The target is a DUF1934 domain-containing protein from Bacillus thermotolerans.

Target sequence: MMLSGKFYEQGQLYVLEYEERQEEGSIHTTIEFSKDRAAISRSGAVNINLPFHREEALGGAFTTPQGSVPITTETKKLSHSHTYGESTLKGTFQIDYSLHVQEQTVGKYSLEIQFNEK

Starting nanobody, numbered sequentially along the chain: QVQLQESGGGLVQAGGSLRLTCALSERGGIVLALGWFRQPPGKEREFVASLFLYDGKTHYTDSVKGRFTISRDNAENTLYLQMNSLKTEDTAVYYCAALLLERDRDPSFRIYWGQGTQVTVSS

All structures and binding effects described here were computed, and none was measured.

## Step 1: Three loops

The binder mutations were L32V in CDR1, F52Y in CDR2 and L99G in CDR3. The starting design had no reliable placement on the target, so the old residues had no assignable contacts. The variant scored below the start and was also unplaced, leaving the cause unclear.

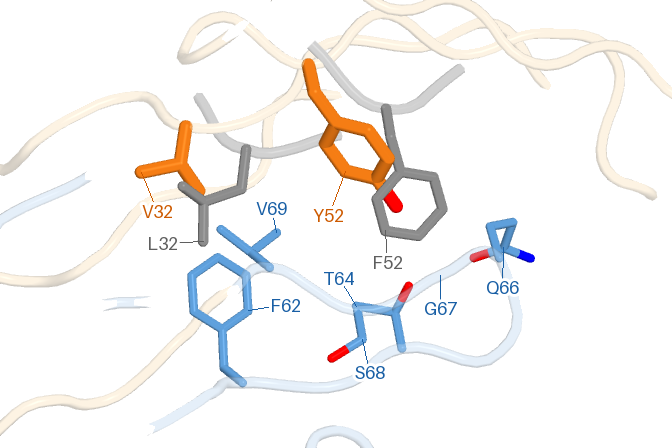
Binder mutations F52Y and L32V with target F62, T64 and V69, with old side chains gray, new ones orange and target residues blue. Here and below, any dashes link polar atoms that lie close in one sampled model; only those that persist from model to model count as bonds in the text.

## Step 2: CDR2 and CDR3

S50G, F52M and D106E replaced three binder residues with no known partners. Predicted affinity decreased. Again no dependable complex emerged, and no single mutation could be blamed.

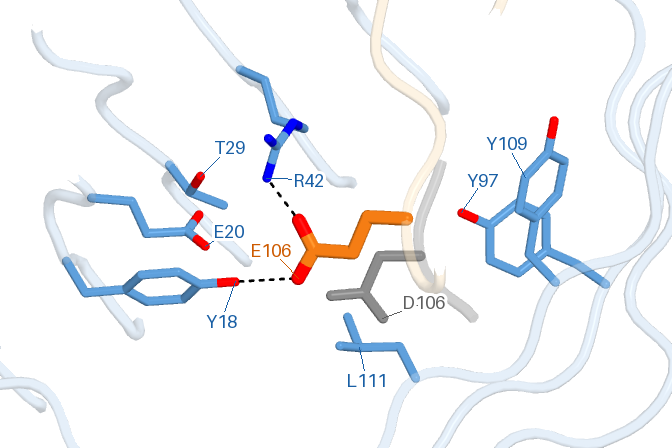
Binder mutation D106E with target Y18, E20 and R42.

## Step 3: Position 52

F52T alone exchanged the binder's aromatic ring, its contacts still unknown, for a small polar side chain. This design was predicted to bind more weakly than the start. The ring may have supplied useful hydrophobic surface, though no trustworthy pose showed where.

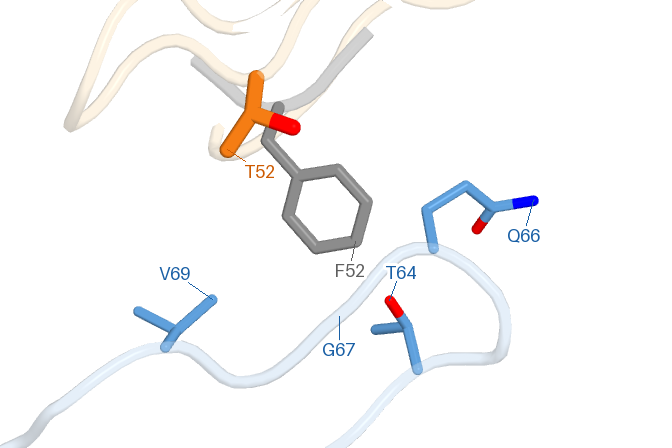
Binder mutation F52T with target T64, Q66 and V69.

## Step 4: Position 101

L101M replaced a CDR3 leucine of undefined contacts with the more flexible methionine. Predicted affinity was essentially unchanged, and placement stayed uncertain. The start remained the best design so far.

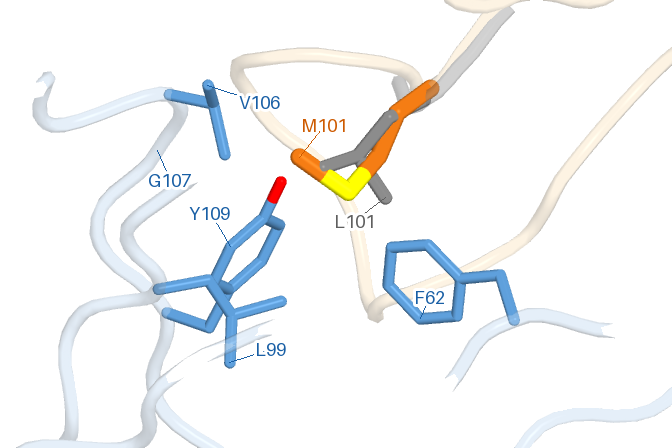
Binder mutation L101M with target F62, L99 and Y109.

## Step 5: Along CDR3

L101I, P107Y and I111E altered three binder residues whose partners were unresolved. The result scored below the start, with no settled pose to explain why.

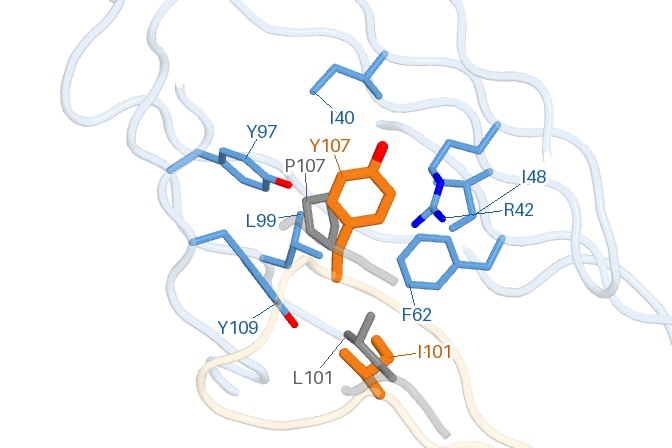
Binder mutations P107Y and L101I with target R42, I48 and Y109.

## Step 6: Position 30

I30Y put an aromatic ring into CDR1 in place of an isoleucine with no established contacts. Predicted affinity increased greatly, and this became the best design so far. The binder now had a credible pose, with Y30 resting against target V101 and V106. A broad, flat ring probably covered these valines better than a compact, branched side chain could.

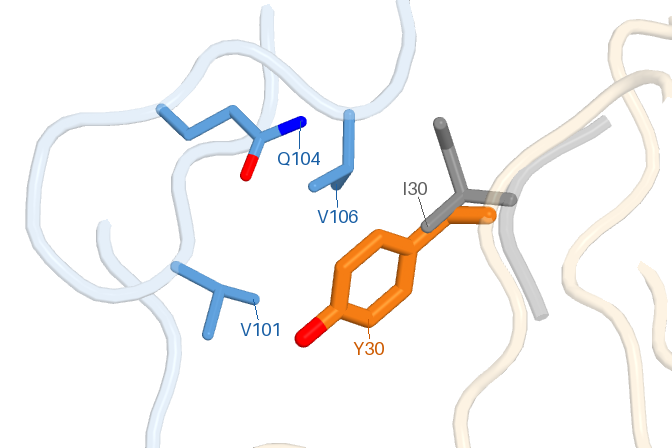
Binder mutation I30Y with target V101, Q104 and V106.

## Step 7: CDR1 and CDR3

The next mutations were Y30V, L101V and P107W. Binder Y30 had touched target V101 and V106, and binder L101 had touched F62 and V106. Binder P107 had lain against target I48, L99 and Y109, its backbone hydrogen-bonded to R42.

The variant scored far below the best design so far, and the pose was lost. Removing the ring at 30 was a plausible cause, though a bulky tryptophan at 107 might also have crowded the interface.

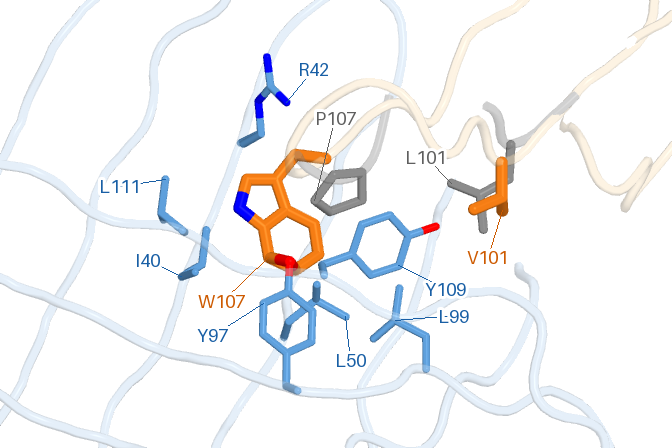
Binder mutations P107W and L101V with target R42, L99 and Y109.

## Step 8: Histidine at 30

Y30H placed a smaller, more polar ring where the binder's tyrosine had met target V101 and V106. Predicted affinity decreased. H30 reached only V106, and contacts shifted elsewhere: binder L32 left target V69, while binder Y54 gained a hydrogen bond to the backbone of target S68. Histidine apparently preserved the pose but covered the hydrophobic patch less well.

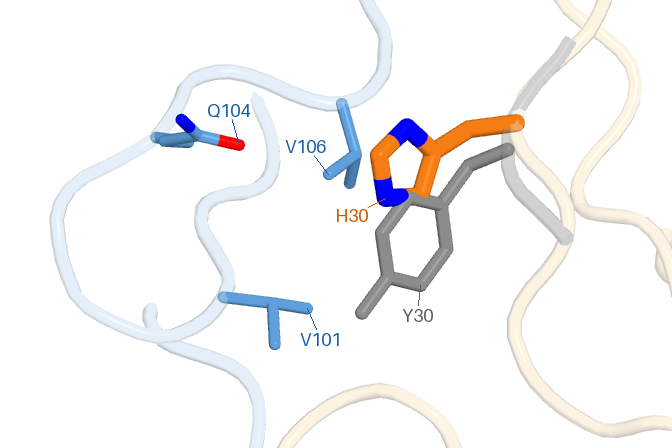
Binder mutation Y30H with target V101, Q104 and V106.

## Step 9: Leucine at 30

Y30L offered the same two target valines an aliphatic side chain instead of tyrosine. The binder was predicted to bind much more weakly and no longer docked reliably. Since leucine is strongly hydrophobic, this single mutation suggested that reach and shape mattered as well.

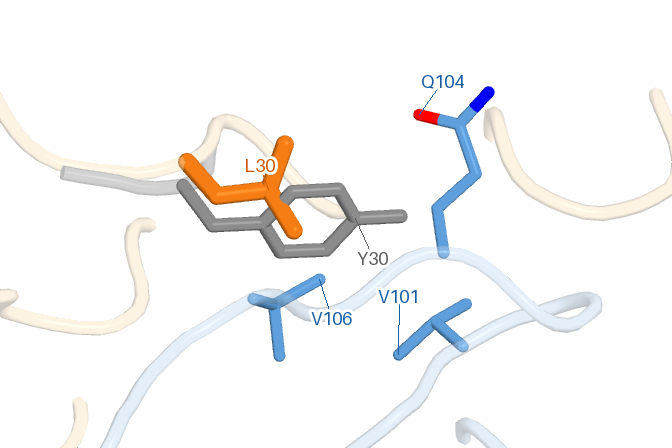
Binder mutation Y30L with target V101, Q104 and V106.

## Step 10: Along CDR2

S50N, F52A and Y54S changed three CDR2 residues. Binder S50 had only grazed target Q66, whereas F52 had covered T64, Q66 and V69. Binder Y54 had leaned on target V69, P70, V101 and Q102, with a backbone hydrogen bond to Q102.

Predicted affinity decreased sharply, and no stable placement remained. Removing two rings probably stripped away much of the packing around target V69, although the mutations were not separated.

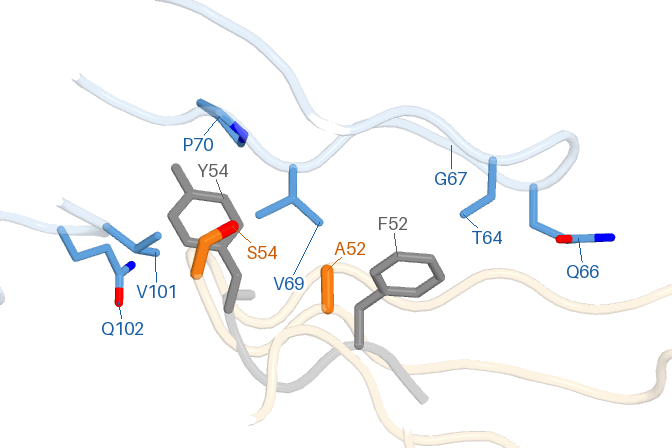
Binder mutations Y54S and F52A with target T64, V69, P70 and Q102.

## Step 11: CDR1 and CDR2

This step combined Y30M, Y54I and H59Q. Binder Y30 had covered the two target valines, and Y54 the stretch at V69 and P70 along with V101 and Q102. Binder H59 had packed against target Q66 and hydrogen-bonded to its backbone.

The design scored far below the best design so far. M30 still touched both valines, but I54 missed P70 and Q59 merely brushed Q66, without the hydrogen bond. These losses may have added up, and methionine may have touched the valines without fitting them as a ring did.

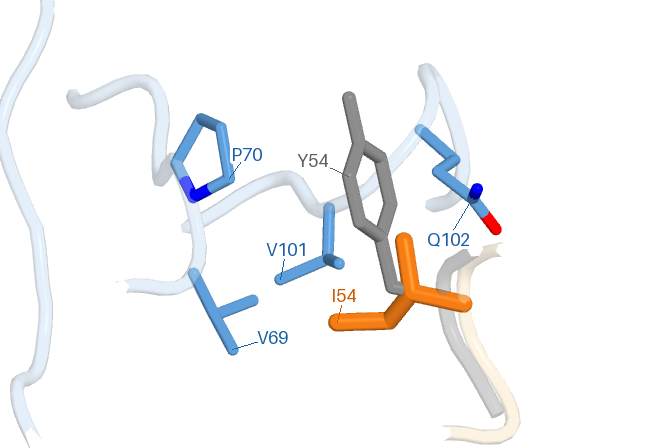
Binder mutation Y54I with target V69, P70, V101 and Q102.

## Step 12: Positions 30, 54 and 101

Y30F, Y54H and L101V followed. The binder's two tyrosines had shared target V101, with Y54 also touching V69, P70 and Q102, and its L101 had met target F62 and V106.

Predicted affinity held about level, and the I30Y design was retained. F30 kept both valines and added target Q104. H54 gave up target V101 but kept its other contacts, while the binder's new valine lost F62. Keeping rings at 30 and 54 seemed sufficient here, suggesting that neither tyrosine hydroxyl was essential.

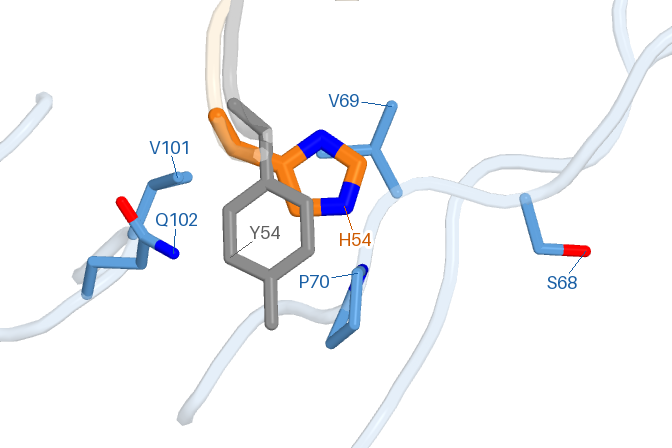
Binder mutation Y54H with target V69, P70 and Q102.

## Step 13: Positions 103, 106 and 111

R103G, D106E and I111T all lay in CDR3. Binder R103 and I111 had made no persistent target contacts, while D106 had touched target R42 and sat near the like-charged E20.

The variant was predicted to bind more tightly and became the best design so far. E106 formed a salt bridge with target R42, hydrogen-bonded to Y18 and touched L111, though it remained near E20. G103 skimmed target Y109, and T111 stayed clear. Binder D104 gained a backbone hydrogen bond with target S110, while P107 lost its bond to R42.

Glutamate's extra reach may have helped, or glycine may have let the loop settle. Neither was tested alone, and D106E had also appeared in the lower-scoring, unplaced variant of step 2.

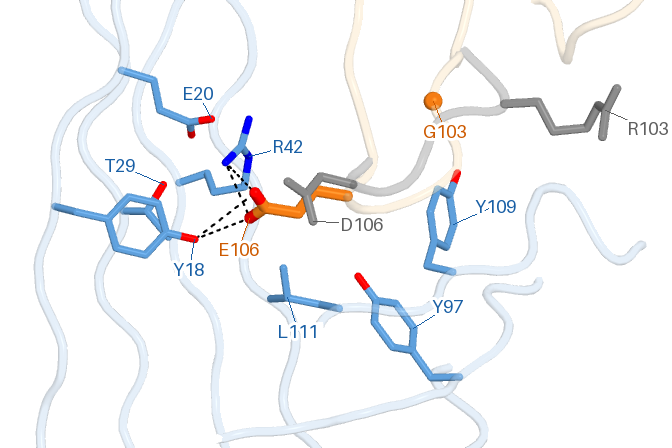
Binder mutations D106E and R103G with target Y18, E20, R42 and Y109.

## Step 14: Position 110

R110K exchanged one positive side chain for another at a binder position without lasting target contact. It scored about level with the best design so far and was not kept. K110 made only glancing contact with target E23, probably too little to matter.

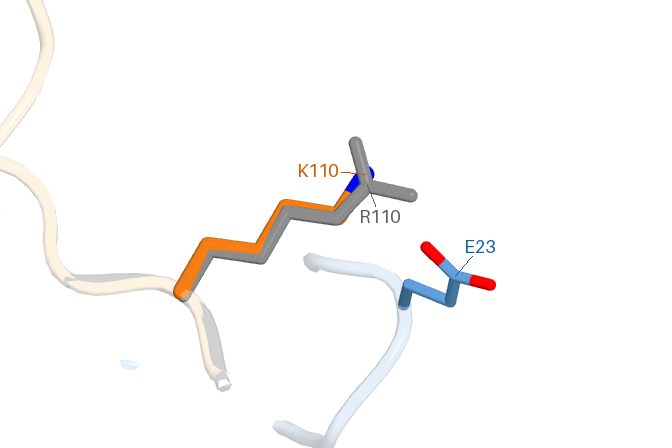
Binder mutation R110K with target E23.

## Step 15: Positions 54, 99 and 107

Y54H, L99Y and P107A came together. Binder Y54 had touched target V69, P70, V101 and Q102, and binder L99 only V46. Binder P107 had rested on target I48, L99 and Y109.

Predicted affinity increased, and all three mutations were carried forward. H54 again lost only target V101, Y99 spanned target V46 and F62, and A107 retained just Y109. Binder L101 shifted from target F62 to L99 and Y109. Binder D104 lost its bond with S110, and E106 was no longer near target E20. The new ring against F62 and the relief of charge repulsion were plausible contributors, but no mutation was isolated.

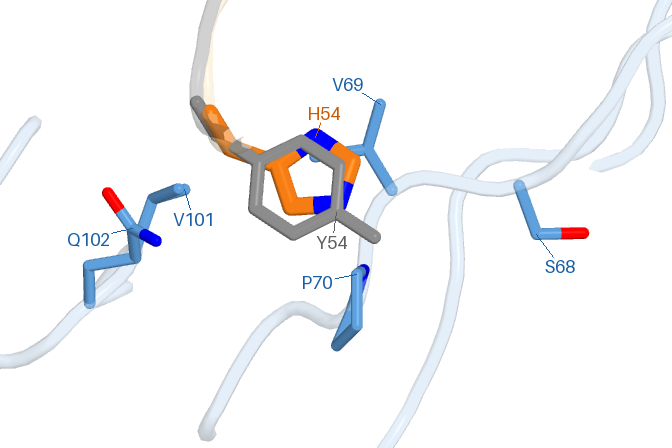
Binder mutation Y54H with target S68, V69, P70 and Q102.

## Step 16: Positions 30, 52 and 101

The mutations were Y30F, F52Y and L101M. Binder Y30 had covered the two target valines, F52 had lain along target T64 and Q66 through V69, and binder L101 had touched target L99 and Y109.

The design was predicted to bind far more weakly and was set aside. F30 kept both valines. Y52 hydrogen-bonded to target T64 and the G67 backbone but stopped packing against T64 and Q66. M101 traded target Y109 for V106, and binder Y99 lost target V46.

Because Y30F had been tolerated in step 12, suspicion fell on the other two mutations. Burying a hydroxyl costs it its bonds to water, which the new bonds at 52 may not have repaid.

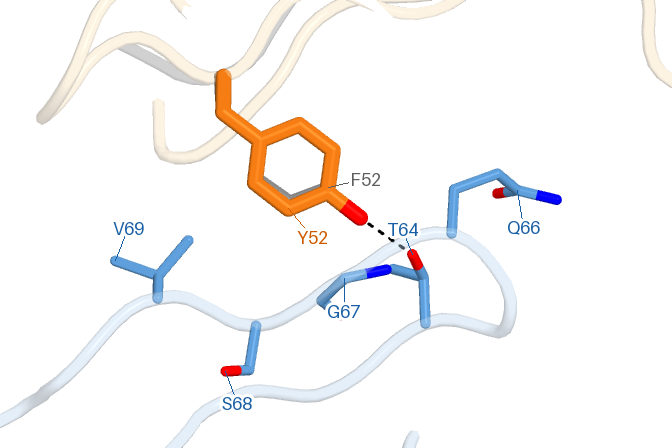
Binder mutation F52Y with target T64, Q66, G67 and V69.

## Step 17: Positions 32, 54 and 55

L32I, H54Y and D55R were introduced together. Binder L32 had bridged target F62 and V69, and D55 had barely reached Q102. Binder H54 had touched target V69, P70 and Q102, with a backbone hydrogen bond to Q102.

This variant scored far below the best design so far. I32 lost target V69, Y54 lacked the hydrogen bond, and R55 still only brushed Q102. Binder Y99 also left target F62, and E106 returned near E20. Tyrosine at 54 had served in earlier designs, so the altered branching at 32 or the charge reversal at 55 seemed likelier causes.

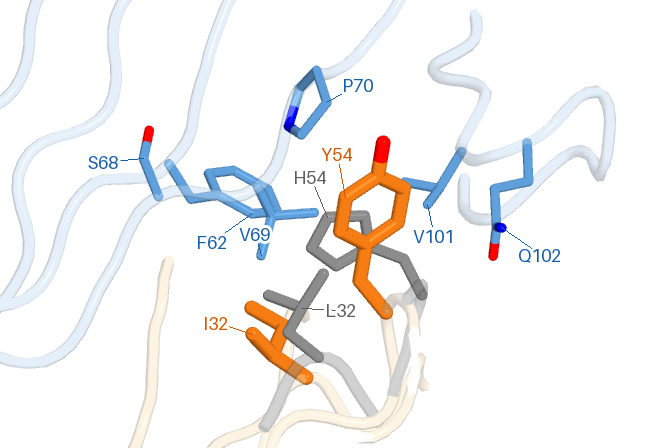
Binder mutations H54Y and L32I with target F62, V69, P70 and Q102.

## What the predictions favored

The overall best came from step 15 and carried I30Y, Y54H, L99Y, R103G, D106E, P107A and I111T. It scored far above the start and had a confidently modelled interface.

Final sequence: QVQLQESGGGLVQAGGSLRLTCALSERGGYVLALGWFRQPPGKEREFVASLFLHDGKTHYTDSVKGRFTISRDNAENTLYLQMNSLKTEDTAVYYCAAYLLEGDREASFRTYWGQGTQVTVSS

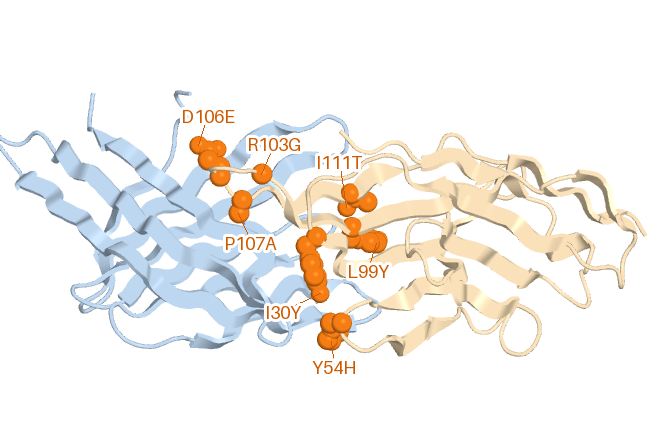
The final complex, with the target pale blue, the binder pale orange and side chains that differ from the start shown as orange spheres.

The predictions favored hydrophobic and aromatic packing across the target's strands. The clearest preference was a large ring at binder position 30, against target V101 and V106: tyrosine, or possibly phenylalanine. In CDR2 they favored F52 along target T64 to V69, histidine or tyrosine at 54 over V69 and P70, and H59 bonded to the backbone of target Q66, which framework F47 also touched.

Binder L32, Y99 and F109 surrounded target F62, and F109, never varied, also reached I48 and I71. Binder L101 and A107 met target Y109, and R105 paired backbones with target S110. Support for E106 was less certain, since its salt bridge was not among the final design's firm contacts.

The predictions argued against aliphatic residues or histidine at 30 and against shrinking F52. More tentatively, since these changes came in combinations, they disfavored tyrosine at 52, β-branching at 32, and giving up the rings at 54 and 59.